Scientist: What surface does this minibinder cover on its target, a bacterial response regulator?

The target sequence is: MGKGNILLVDDEEIVLVGWREELKSAGYTVRTASNPQKAIDMVREEKPDIVFTDLAMPKMDGVEVCRQIKAIYPDTEVVFVSGHPQEIEVHLMDFVNAGGRDEYLRKPLLENELIEVTEKICRELNRAGRVSDQSRNKPIDQ

The starting binder is: MKLNKKEKKEYRAIIAELKAILEGLKSIAYKIFGEKYEKAEEKAKGEKGLEELEEEIDKVKDPVYKVLYKMRAAIGWFENEVERAN

Folding the sequences together gives this model.
């Protein structure tokens, strides 16, 4: 079993291949989806620890992707990736309100940036040993 | 890196040309491999082993996409250096 289960969502297939190779080389189990609906279907099939999603995709934006993923698995971490600083400013609050992380990635990524963020989030998940709570309505099992 | 206004304009034009070349290469690659996947899907409906057919396509496609990805990353890095230059 690898260091974690990662899902990459981007409508640009060369990005998916490049990012997958980087993360696989670092020991992660990686799946890719080239459209939002495929990504959601793959989450239903097997829970990822982390989802990286492009914010601006045809047909369904990354905020909605995040909302649907968090509805299936509230403890899956969702990180958005954007090439436009203004998109981040406009959409960050909506993304966080949908359950996503306020930590984001800006394209183009530096060579180690994806790996470093993935490792950071995986360490947080391992140390916490429980679901990340972004809502006061989320029940806590005790 | 330090660039004046004229130099930034010149580099932006070069970057635009590099981006256009990359888009053309992506379009060609996506068409070629998209057609191969379509043929594999058609073949598998009369035979089993779609995943095996896709794996064979990926052995050729993945190295090609890796090169295109590296080109995309290099152009993006260059653009960031130009836009951040004082």
């Amino acid at each position: 079993m690898g260091k974690g289960n990662i899902l990459l969502v981007d409508d640009e297939e060369i990005v998916l291949v490049g990012w997958r190779e980087e993360l696989k080389s670092a020991g992660y189990t990686v799946r890719t989806a080239s459209n939002p609906q495929k990504a959601i279907d793959m989450v239903r099939e097997e829970k990822p620890d982390i989802v990286f999603t492009d914010l601006a995709m045809p047909k369904m934006d990354g905020v909605e992707v995040c909302r649907q993923i968090k509805a299936i698995y509230p403890d899956t971490e969702v990180v958005f990736v954007s090439g436009h600083p203004q998109e981040i400013e406009v959409h960050l609050m909506d993304f966080v309100n949908a359950g996503g992380r306020d930590e984001y990635l800006r394209k183009p990524l530096l060579e180690n940036e994806l790996i470093e963020v993935t490792e950071k989030i995986c360490r947080e998940l391992n140390r916490a040993g429980r679901v990340s709570d972004q809502s006061r309505n989320k029940p806590i099992d005790q | 890196m330090k660039l004046n206004k004229k130099e930034k304009k010149e580099y932006r034009a070069i970057i635009a040309e590099l981006k256009a070349i990359l888009e053309g290469l992506k379009s060609i690659a996506y068409k070629i491999f998209g057609e191969k996947y379509e043929k594999a899907e058609e073949k598998a409906k009369g035979e089993k082993g779609l995943e095996e057919l896709e794996e064979e396509i990926d052995k050729v496609k993945d190295p090609v996409y890796k090169v295109l990805y590296k080109m995309r990353a290099a152009i993006g890095w260059f653009e960031n250096e130009v836009e951040r230059a004082n």

Colleague: It covers a helix and nearby loops, where hydrophobic side chains lie among glutamates. Every structure and binding effect we discuss is a computational prediction, not a measurement.

From the binder's first helix, Lys26 forms a salt bridge with target Glu12, and Tyr30 hydrogen-bonds to the backbone of target Glu13 and Ile14. From its second helix, Tyr65, Leu68 and Tyr69 gather around target Ile14, while Asp62, Lys66 and Arg72 pair with target Arg20, Glu21 and Glu12, respectively.

Scientist: Is the binder variant p.Tyr30Lys/p.Asp62Arg worse at binding than the start?

Colleague: Yes, it's predicted to be far worse. No reliable bound arrangement emerges, so the new contacts are unknown. Losing the tyrosine ring and putting a positive charge near target Arg20 could both hurt.

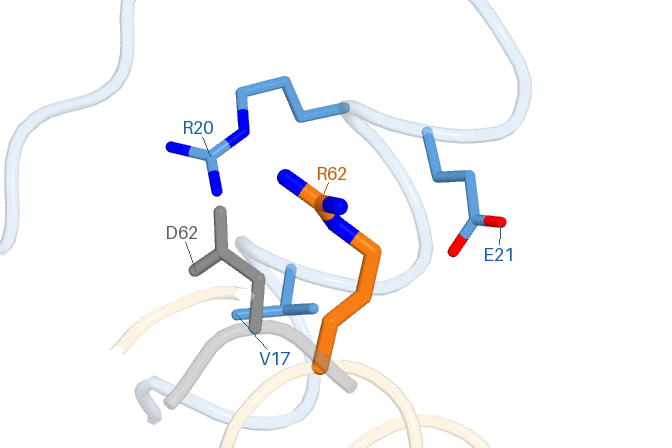
The p.Asp62Arg change near target Val17, Arg20 and Glu21, with the old side chain gray, the new one orange and target residues blue. Here and below, any dashes link polar atoms that lie close in one sampled model; the description keeps to bonds found in a majority of the models.

Scientist: I'm curious whether p.Arg72Gln leaves the target bound more firmly.

Colleague: Yes, more firmly in the prediction, making it the best design so far. Arginine pairs with target Glu12 but also lies near the positive target Lys107. Glutamine hydrogen-bonds to Glu12 and still touches target Ile14, though no longer Val15. Relief from repulsion may outweigh the lost salt bridge.

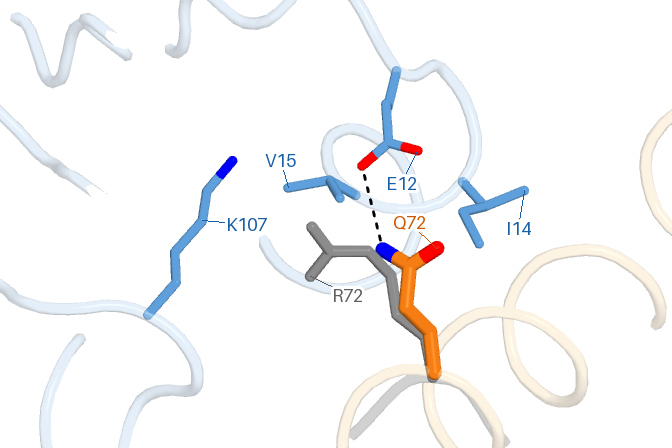
The p.Arg72Gln change beside target Glu12, Ile14, Val15 and Lys107.

Scientist: Is adding p.Asp62Trp/p.Tyr65Phe/p.Gln72Lys bad news for binding?

Colleague: Yes, very bad news, as computed. The binder can't be placed with confidence. It gives up the partner for target Arg20 and its own Tyr65 hydroxyl, and regains a positive charge at 72, but those effects can't be separated.

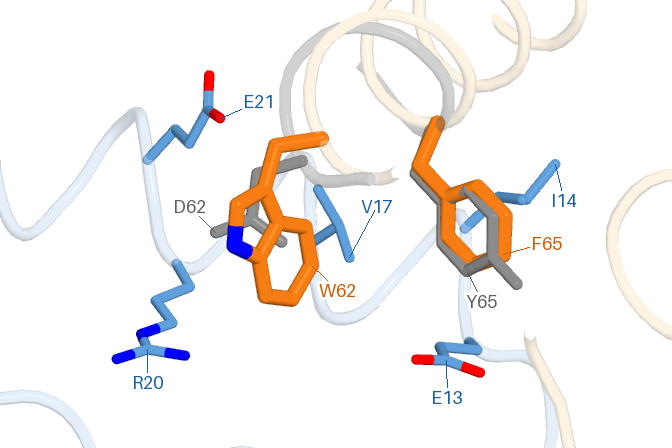
The p.Asp62Trp/p.Tyr65Phe changes with target Glu13, Ile14, Val17 and Arg20.

Scientist: Does p.Asp62Tyr/p.Trp77Arg bind worse than the best design so far?

Colleague: Yes, it's predicted to. Tyrosine keeps contact with target Val17 but forfeits the salt bridge to Arg20. Farther along the second helix, binder Trp77 hydrogen-bonds to the backbone of target Leu109, whereas arginine finds no lasting partner here. Either loss could matter.

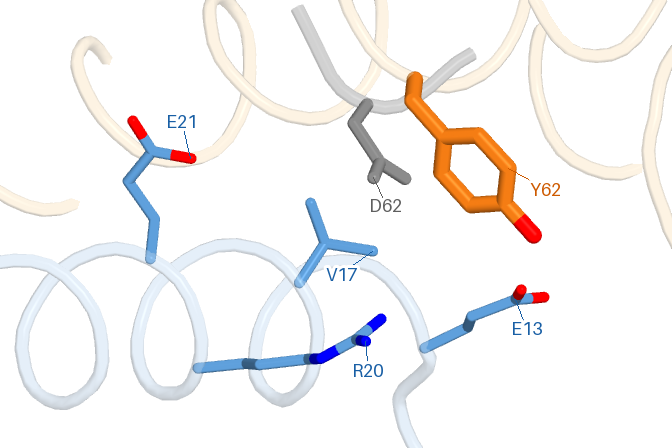
The p.Asp62Tyr change near target Val17, Arg20 and Glu21.

Scientist: Would p.Gly34Asp/p.Ala73Asn/p.Trp77Tyr hold the target more firmly?

Colleague: Yes, the modelled hold is firmer, and all three changes carry forward. Binder Asn73 rests against target Pro108, which alanine only grazes. Binder Tyr77 also meets that proline and preserves the backbone bond to target Leu109. Better coverage of this loop may offset placing binder Asp34 near the like-charged target Glu13, though no single change can take the credit.

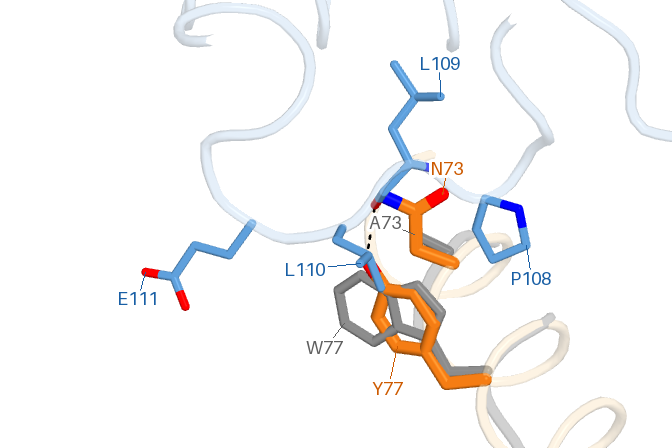
The p.Ala73Asn/p.Trp77Tyr changes beside target Pro108, Leu109, Leu110 and Glu111.

Scientist: May I ask whether p.Asp62Lys is bad news for binding?

Colleague: Neither good nor bad, by the prediction, so aspartate stays. Lysine trades contacts with target Val17 and Arg20 for a salt bridge with target Glu21. With both charges nearby, this position can apparently pair either way.

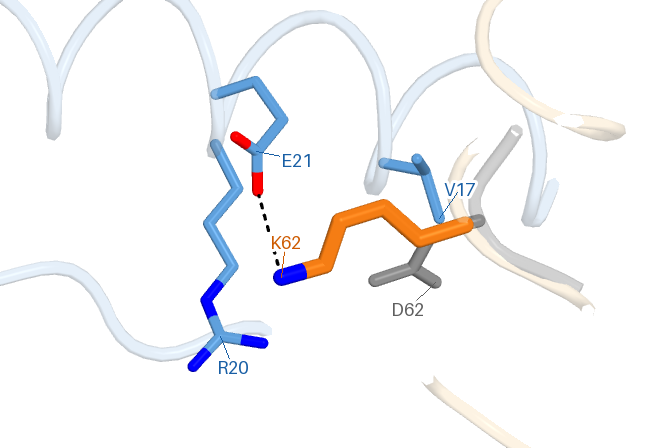
The p.Asp62Lys change with target Val17, Arg20 and Glu21.

Scientist: Is p.Tyr30Asp/p.Tyr77Arg a worse binder than the best design so far?

Colleague: Yes, far worse, as modelled. Binder Asp30 loses tyrosine's backbone hydrogen bonds and its contact with target Ile14. Binder Arg77 keeps the loop contacts, adding target Leu110 and a salt bridge to Glu111. That points toward the loss of Tyr30, without isolating it.

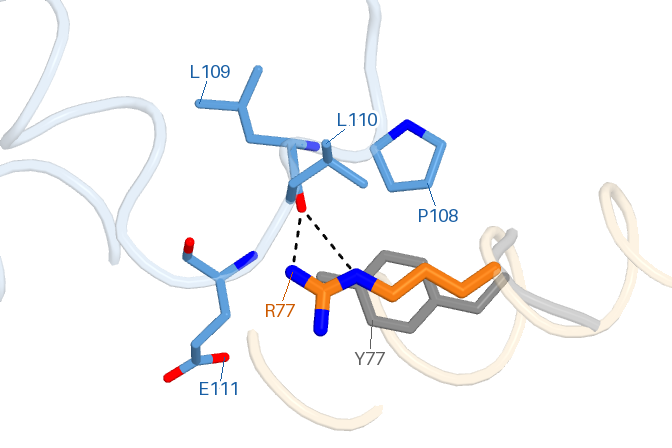
The p.Tyr77Arg change beside target Pro108, Leu109, Leu110 and Glu111.

Scientist: I wonder whether p.Lys66Phe/p.Gln72Arg/p.Asn73Ala gives a firmer hold.

Colleague: No, the predicted hold is much weaker. Binder Phe66 adds contact with target Gly18, but Arg72 again sits near target Lys107. Binder positions 73 and 77 both let go of target Pro108, and binder Tyr69 loses target Ile14 and Val15. The damage seems spread across the interface.

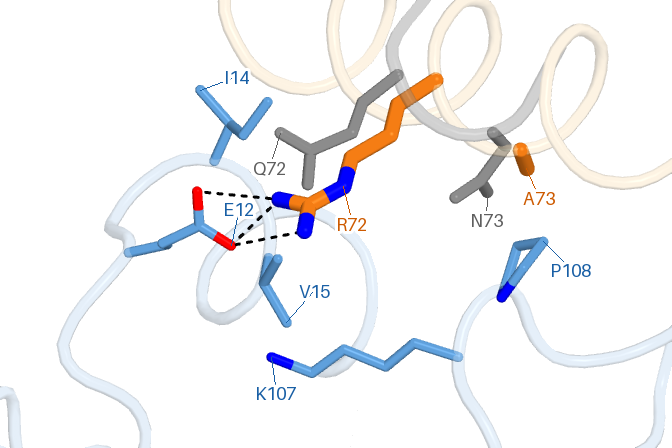
The p.Gln72Arg/p.Asn73Ala changes near target Glu12, Ile14, Lys107 and Pro108.

Scientist: Does p.Tyr69Gln/p.Gln72Lys/p.Asn73Val spell trouble for binding?

Colleague: Yes, computed binding is worse. Binder Tyr69 lies against target Ile14, Val15, Gly18 and Trp19, and hydrogen-bonds to Trp19 and Glu22. Glutamine keeps only the Ile14 and Gly18 contacts, and binder Val73 scarcely reaches target Pro108. A salt bridge from binder Lys72 to target Glu12 apparently can't compensate.

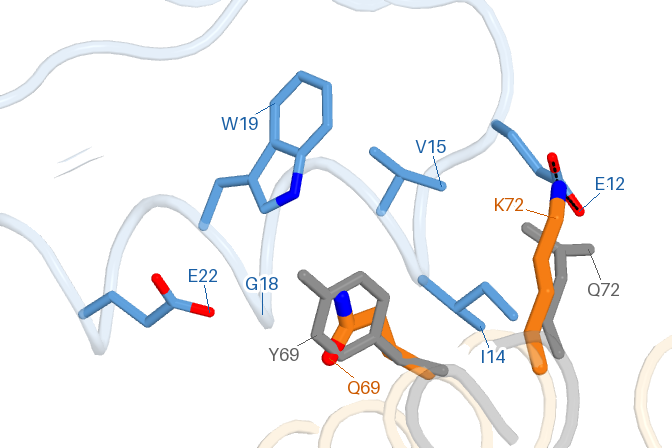
The p.Tyr69Gln/p.Gln72Lys changes with target Glu12, Ile14, Gly18, Trp19 and Glu22.

Scientist: Is p.Tyr65His/p.Tyr69Leu/p.Tyr77Val worse at binding?

Colleague: Yes, predicted to be far worse, with no trustworthy placement. The original tyrosines cover the target's helix and its Pro108 loop. Smaller replacements probably leave gaps, although I can't say which matters most.

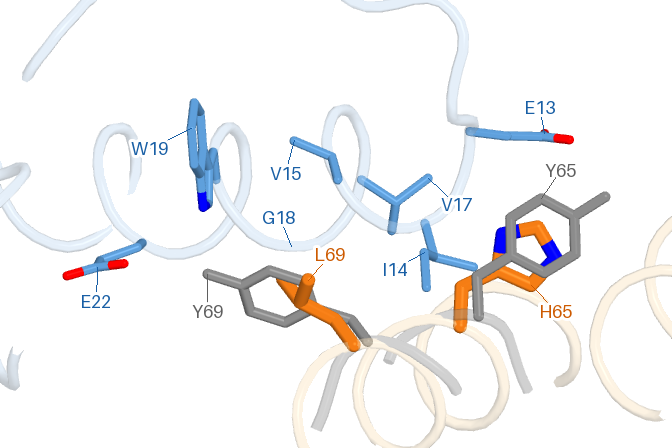
The p.Tyr65His/p.Tyr69Leu changes near target Ile14, Val17, Gly18 and Trp19.

Scientist: Does p.Lys26Tyr/p.Lys66Arg/p.Tyr69Arg leave the target more firmly bound?

Colleague: No, much less firmly in the prediction, and the bound geometry is uncertain. Tyrosine can't reproduce binder Lys26's salt bridge to target Glu12, and arginine at 69 would bring charge onto a largely nonpolar patch. Both are plausible causes.

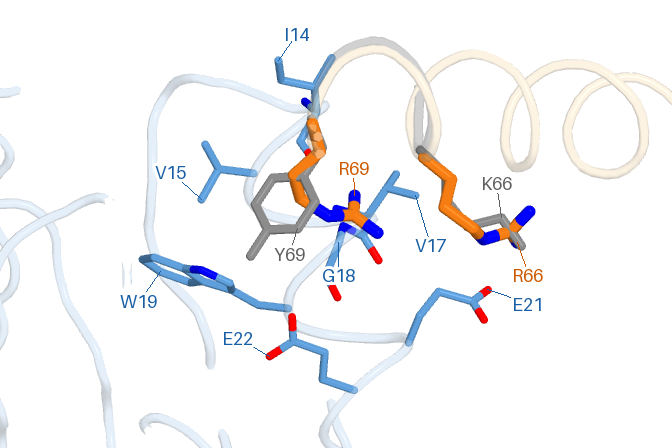
The p.Lys66Arg/p.Tyr69Arg changes overlaid on the earlier design's pose, with target Ile14, Trp19, Glu21 and Glu22.

Scientist: Would p.Lys26Ser/p.Tyr65Arg be bad news?

Colleague: Yes, expected binding falls sharply, and no dependable complex appears. Serine removes a positive partner for target Glu12, while arginine replaces a ring lying across target Glu13, Ile14 and Val17. A flexible, charged chain may cover that surface poorly.

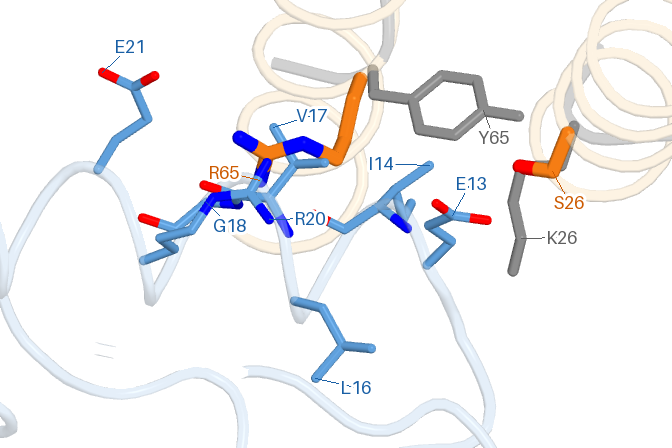
The p.Lys26Ser/p.Tyr65Arg changes overlaid on the earlier design's pose, with target Glu13, Ile14 and Val17.

Scientist: Is p.Tyr65Leu alone worse than the best design so far?

Colleague: Yes, its predicted binding is far worse. Leucine touches the same target residues, Glu13, Ile14 and Val17, but binder Asp62 loses target Val17 and binder Gln72 loses its hydrogen bond to target Glu12. Perhaps tyrosine's shape seats the whole helix in a way that hydrophobicity alone doesn't.

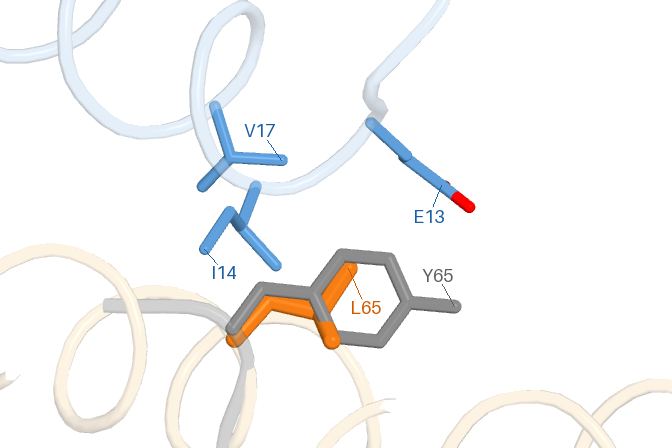
The p.Tyr65Leu change beside target Glu13, Ile14 and Val17.

Scientist: I'm curious whether p.Leu68Lys/p.Gln72Arg/p.Tyr77Val tightens the hold.

Colleague: No, the computed hold is far looser, and the new contacts can't be trusted. Lysine puts charge where leucine meets target Ile14, arginine may revive repulsion from target Lys107, and valine's side chain can't hydrogen-bond to target Leu109. Any of these might contribute.

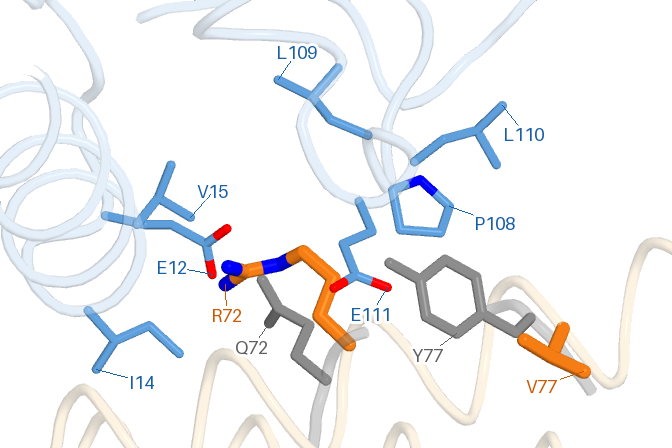
The p.Gln72Arg/p.Tyr77Val changes overlaid on the earlier design's pose, with target Glu12, Ile14, Pro108 and Leu109.

Scientist: Is p.Tyr77Trp/p.Arg84Glu bad for binding?

Colleague: No, it's predicted to be about the same, and it isn't kept. Like tyrosine, tryptophan lies against target Pro108 and bonds to the Leu109 backbone, so either ring seems to serve. Binder position 84 has no consistent target contact before or after.

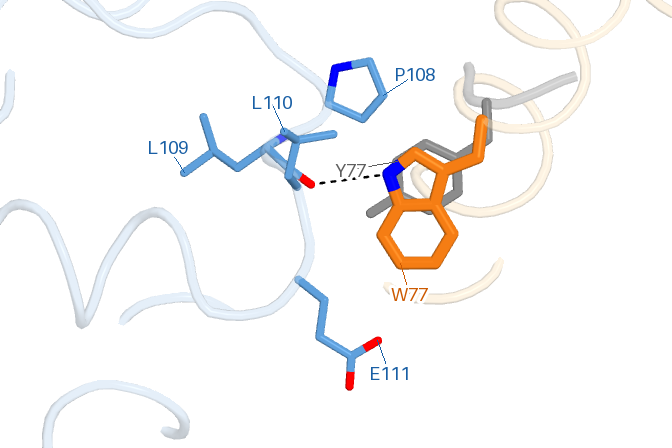
The p.Tyr77Trp change near target Pro108 and Leu109.

Scientist: Does p.Lys26Arg bind worse than the best design so far?

Colleague: Yes, worse in the prediction. Both side chains form a salt bridge with target Glu12 and touch target Ile14, and the shifts elsewhere look harmless. The contacts don't explain this result.

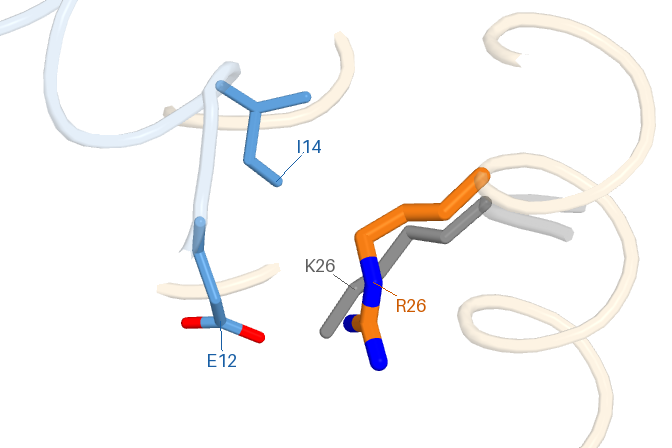
The p.Lys26Arg change beside target Glu12 and Ile14.

Scientist: Is the target held more firmly with p.Lys59Glu/p.Lys66Val?

Colleague: Yes, more firmly as modelled, and this becomes the best design so far. Binder position 59 has no steady partner on the target either way, and Val66 touches target Glu21 as lysine does. Binder Tyr30 gains contact with target Glu13, but binder Lys61 loses a salt bridge to that residue, and binder Tyr69 loses its hydrogen bond to target Glu22. These exchanges don't clearly account for the gain.

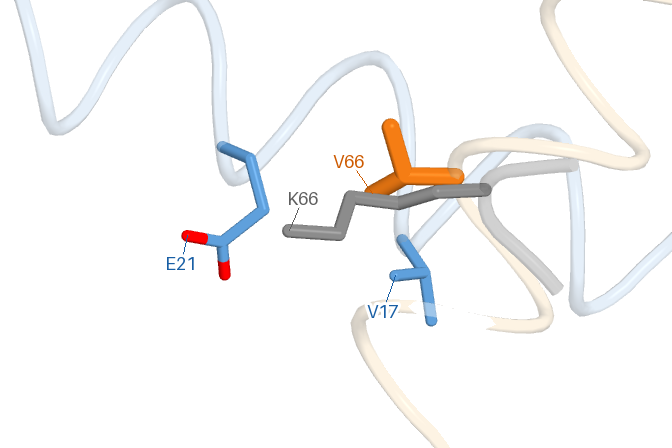
The p.Lys66Val change near target Val17 and Glu21.

Scientist: May I ask whether adding p.Leu68Asp is bad news?

Colleague: Yes, very bad for predicted binding, with no convincing bound arrangement. Leucine gives target Ile14 a nonpolar neighbor. Aspartate is shorter and charged, and stripping away its water beside that isoleucine is probably costly.

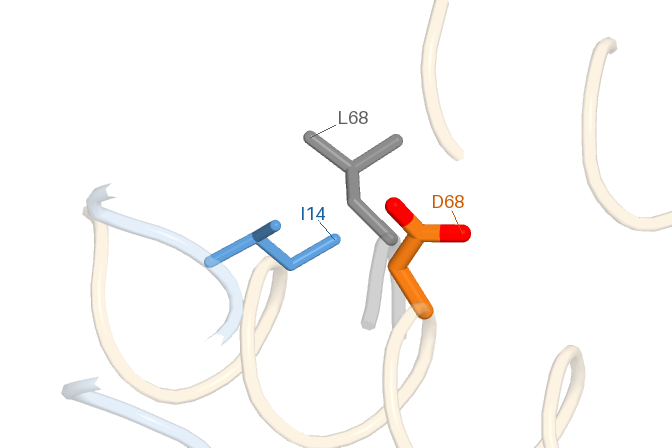
The p.Leu68Asp change beside target Ile14.

Scientist: Is p.Asp62Ile/p.Leu68Met worse at binding?

Colleague: No, it's computed to be comparable, so the best design so far stands. Methionine preserves contact with target Ile14. Isoleucine touches target Val17 and Glu21, shedding both the attraction to Arg20 and the repulsion from Glu21, which may roughly cancel.

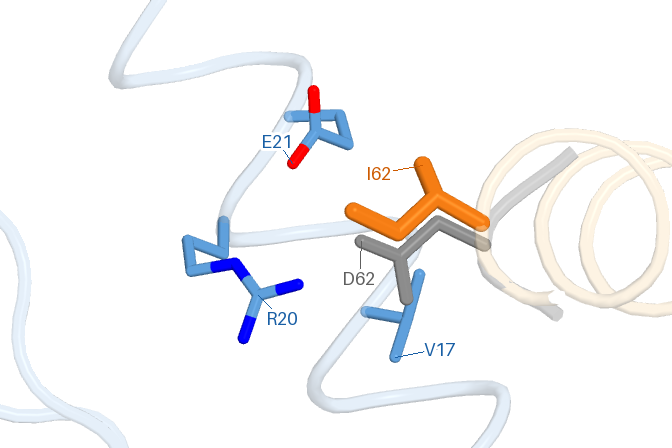
The p.Asp62Ile change with target Val17, Arg20 and Glu21.

Scientist: Which design comes out best overall?

Colleague: The one carrying p.Gly34Asp/p.Lys59Glu/p.Lys66Val/p.Arg72Gln/p.Ala73Asn/p.Trp77Tyr. It's predicted to bind far better than the start, with a confidently modelled interface.

Its sequence is: MKLNKKEKKEYRAIIAELKAILEGLKSIAYKIFDEKYEKAEEKAKGEKGLEELEEEIDEVKDPVYVVLYKMQNAIGYFENEVERAN

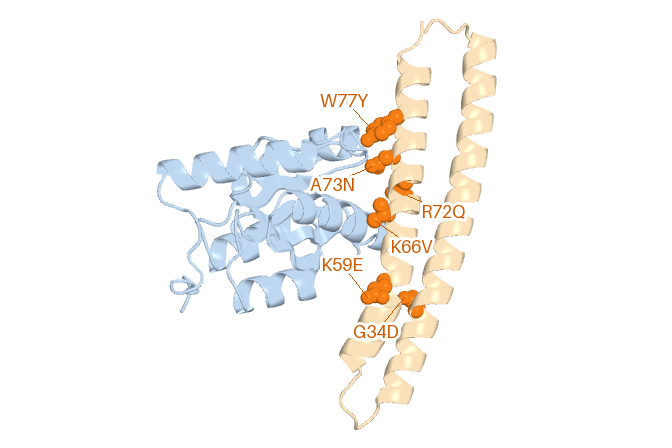
The whole final complex, with the target pale blue, the binder pale orange and side chains that differ from the start as orange spheres.

Scientist: So what does this target want from a binder?

Colleague: The predictions favor rings and nonpolar side chains around target Ile14: binder Tyr30 reaching the backbone, Tyr65 extending to target Val17, Tyr69 lying over target Gly18 and Trp19, and leucine or perhaps methionine at 68. Single changes support that at 65 and 68, while the case for 30 and 69 rests on combined changes.

Around that center, they favor binder Lys26 over arginine, and neutral Gln72, which bonds to target Glu12 without repelling Lys107. At the target's Pro108 loop, they favor binder Asn73 together with tyrosine or tryptophan at 77, offering a ring and a hydrogen bond to the backbone. Binder position 62 is more permissive, accepting aspartate, lysine or, alongside Met68, isoleucine. Binder Glu59 and Val66 are supported only as a pair.

They disfavor charging the nonpolar center or trading its tyrosines for smaller side chains. Despite the target's many glutamates, no variant that introduces a lysine or arginine improves predicted binding.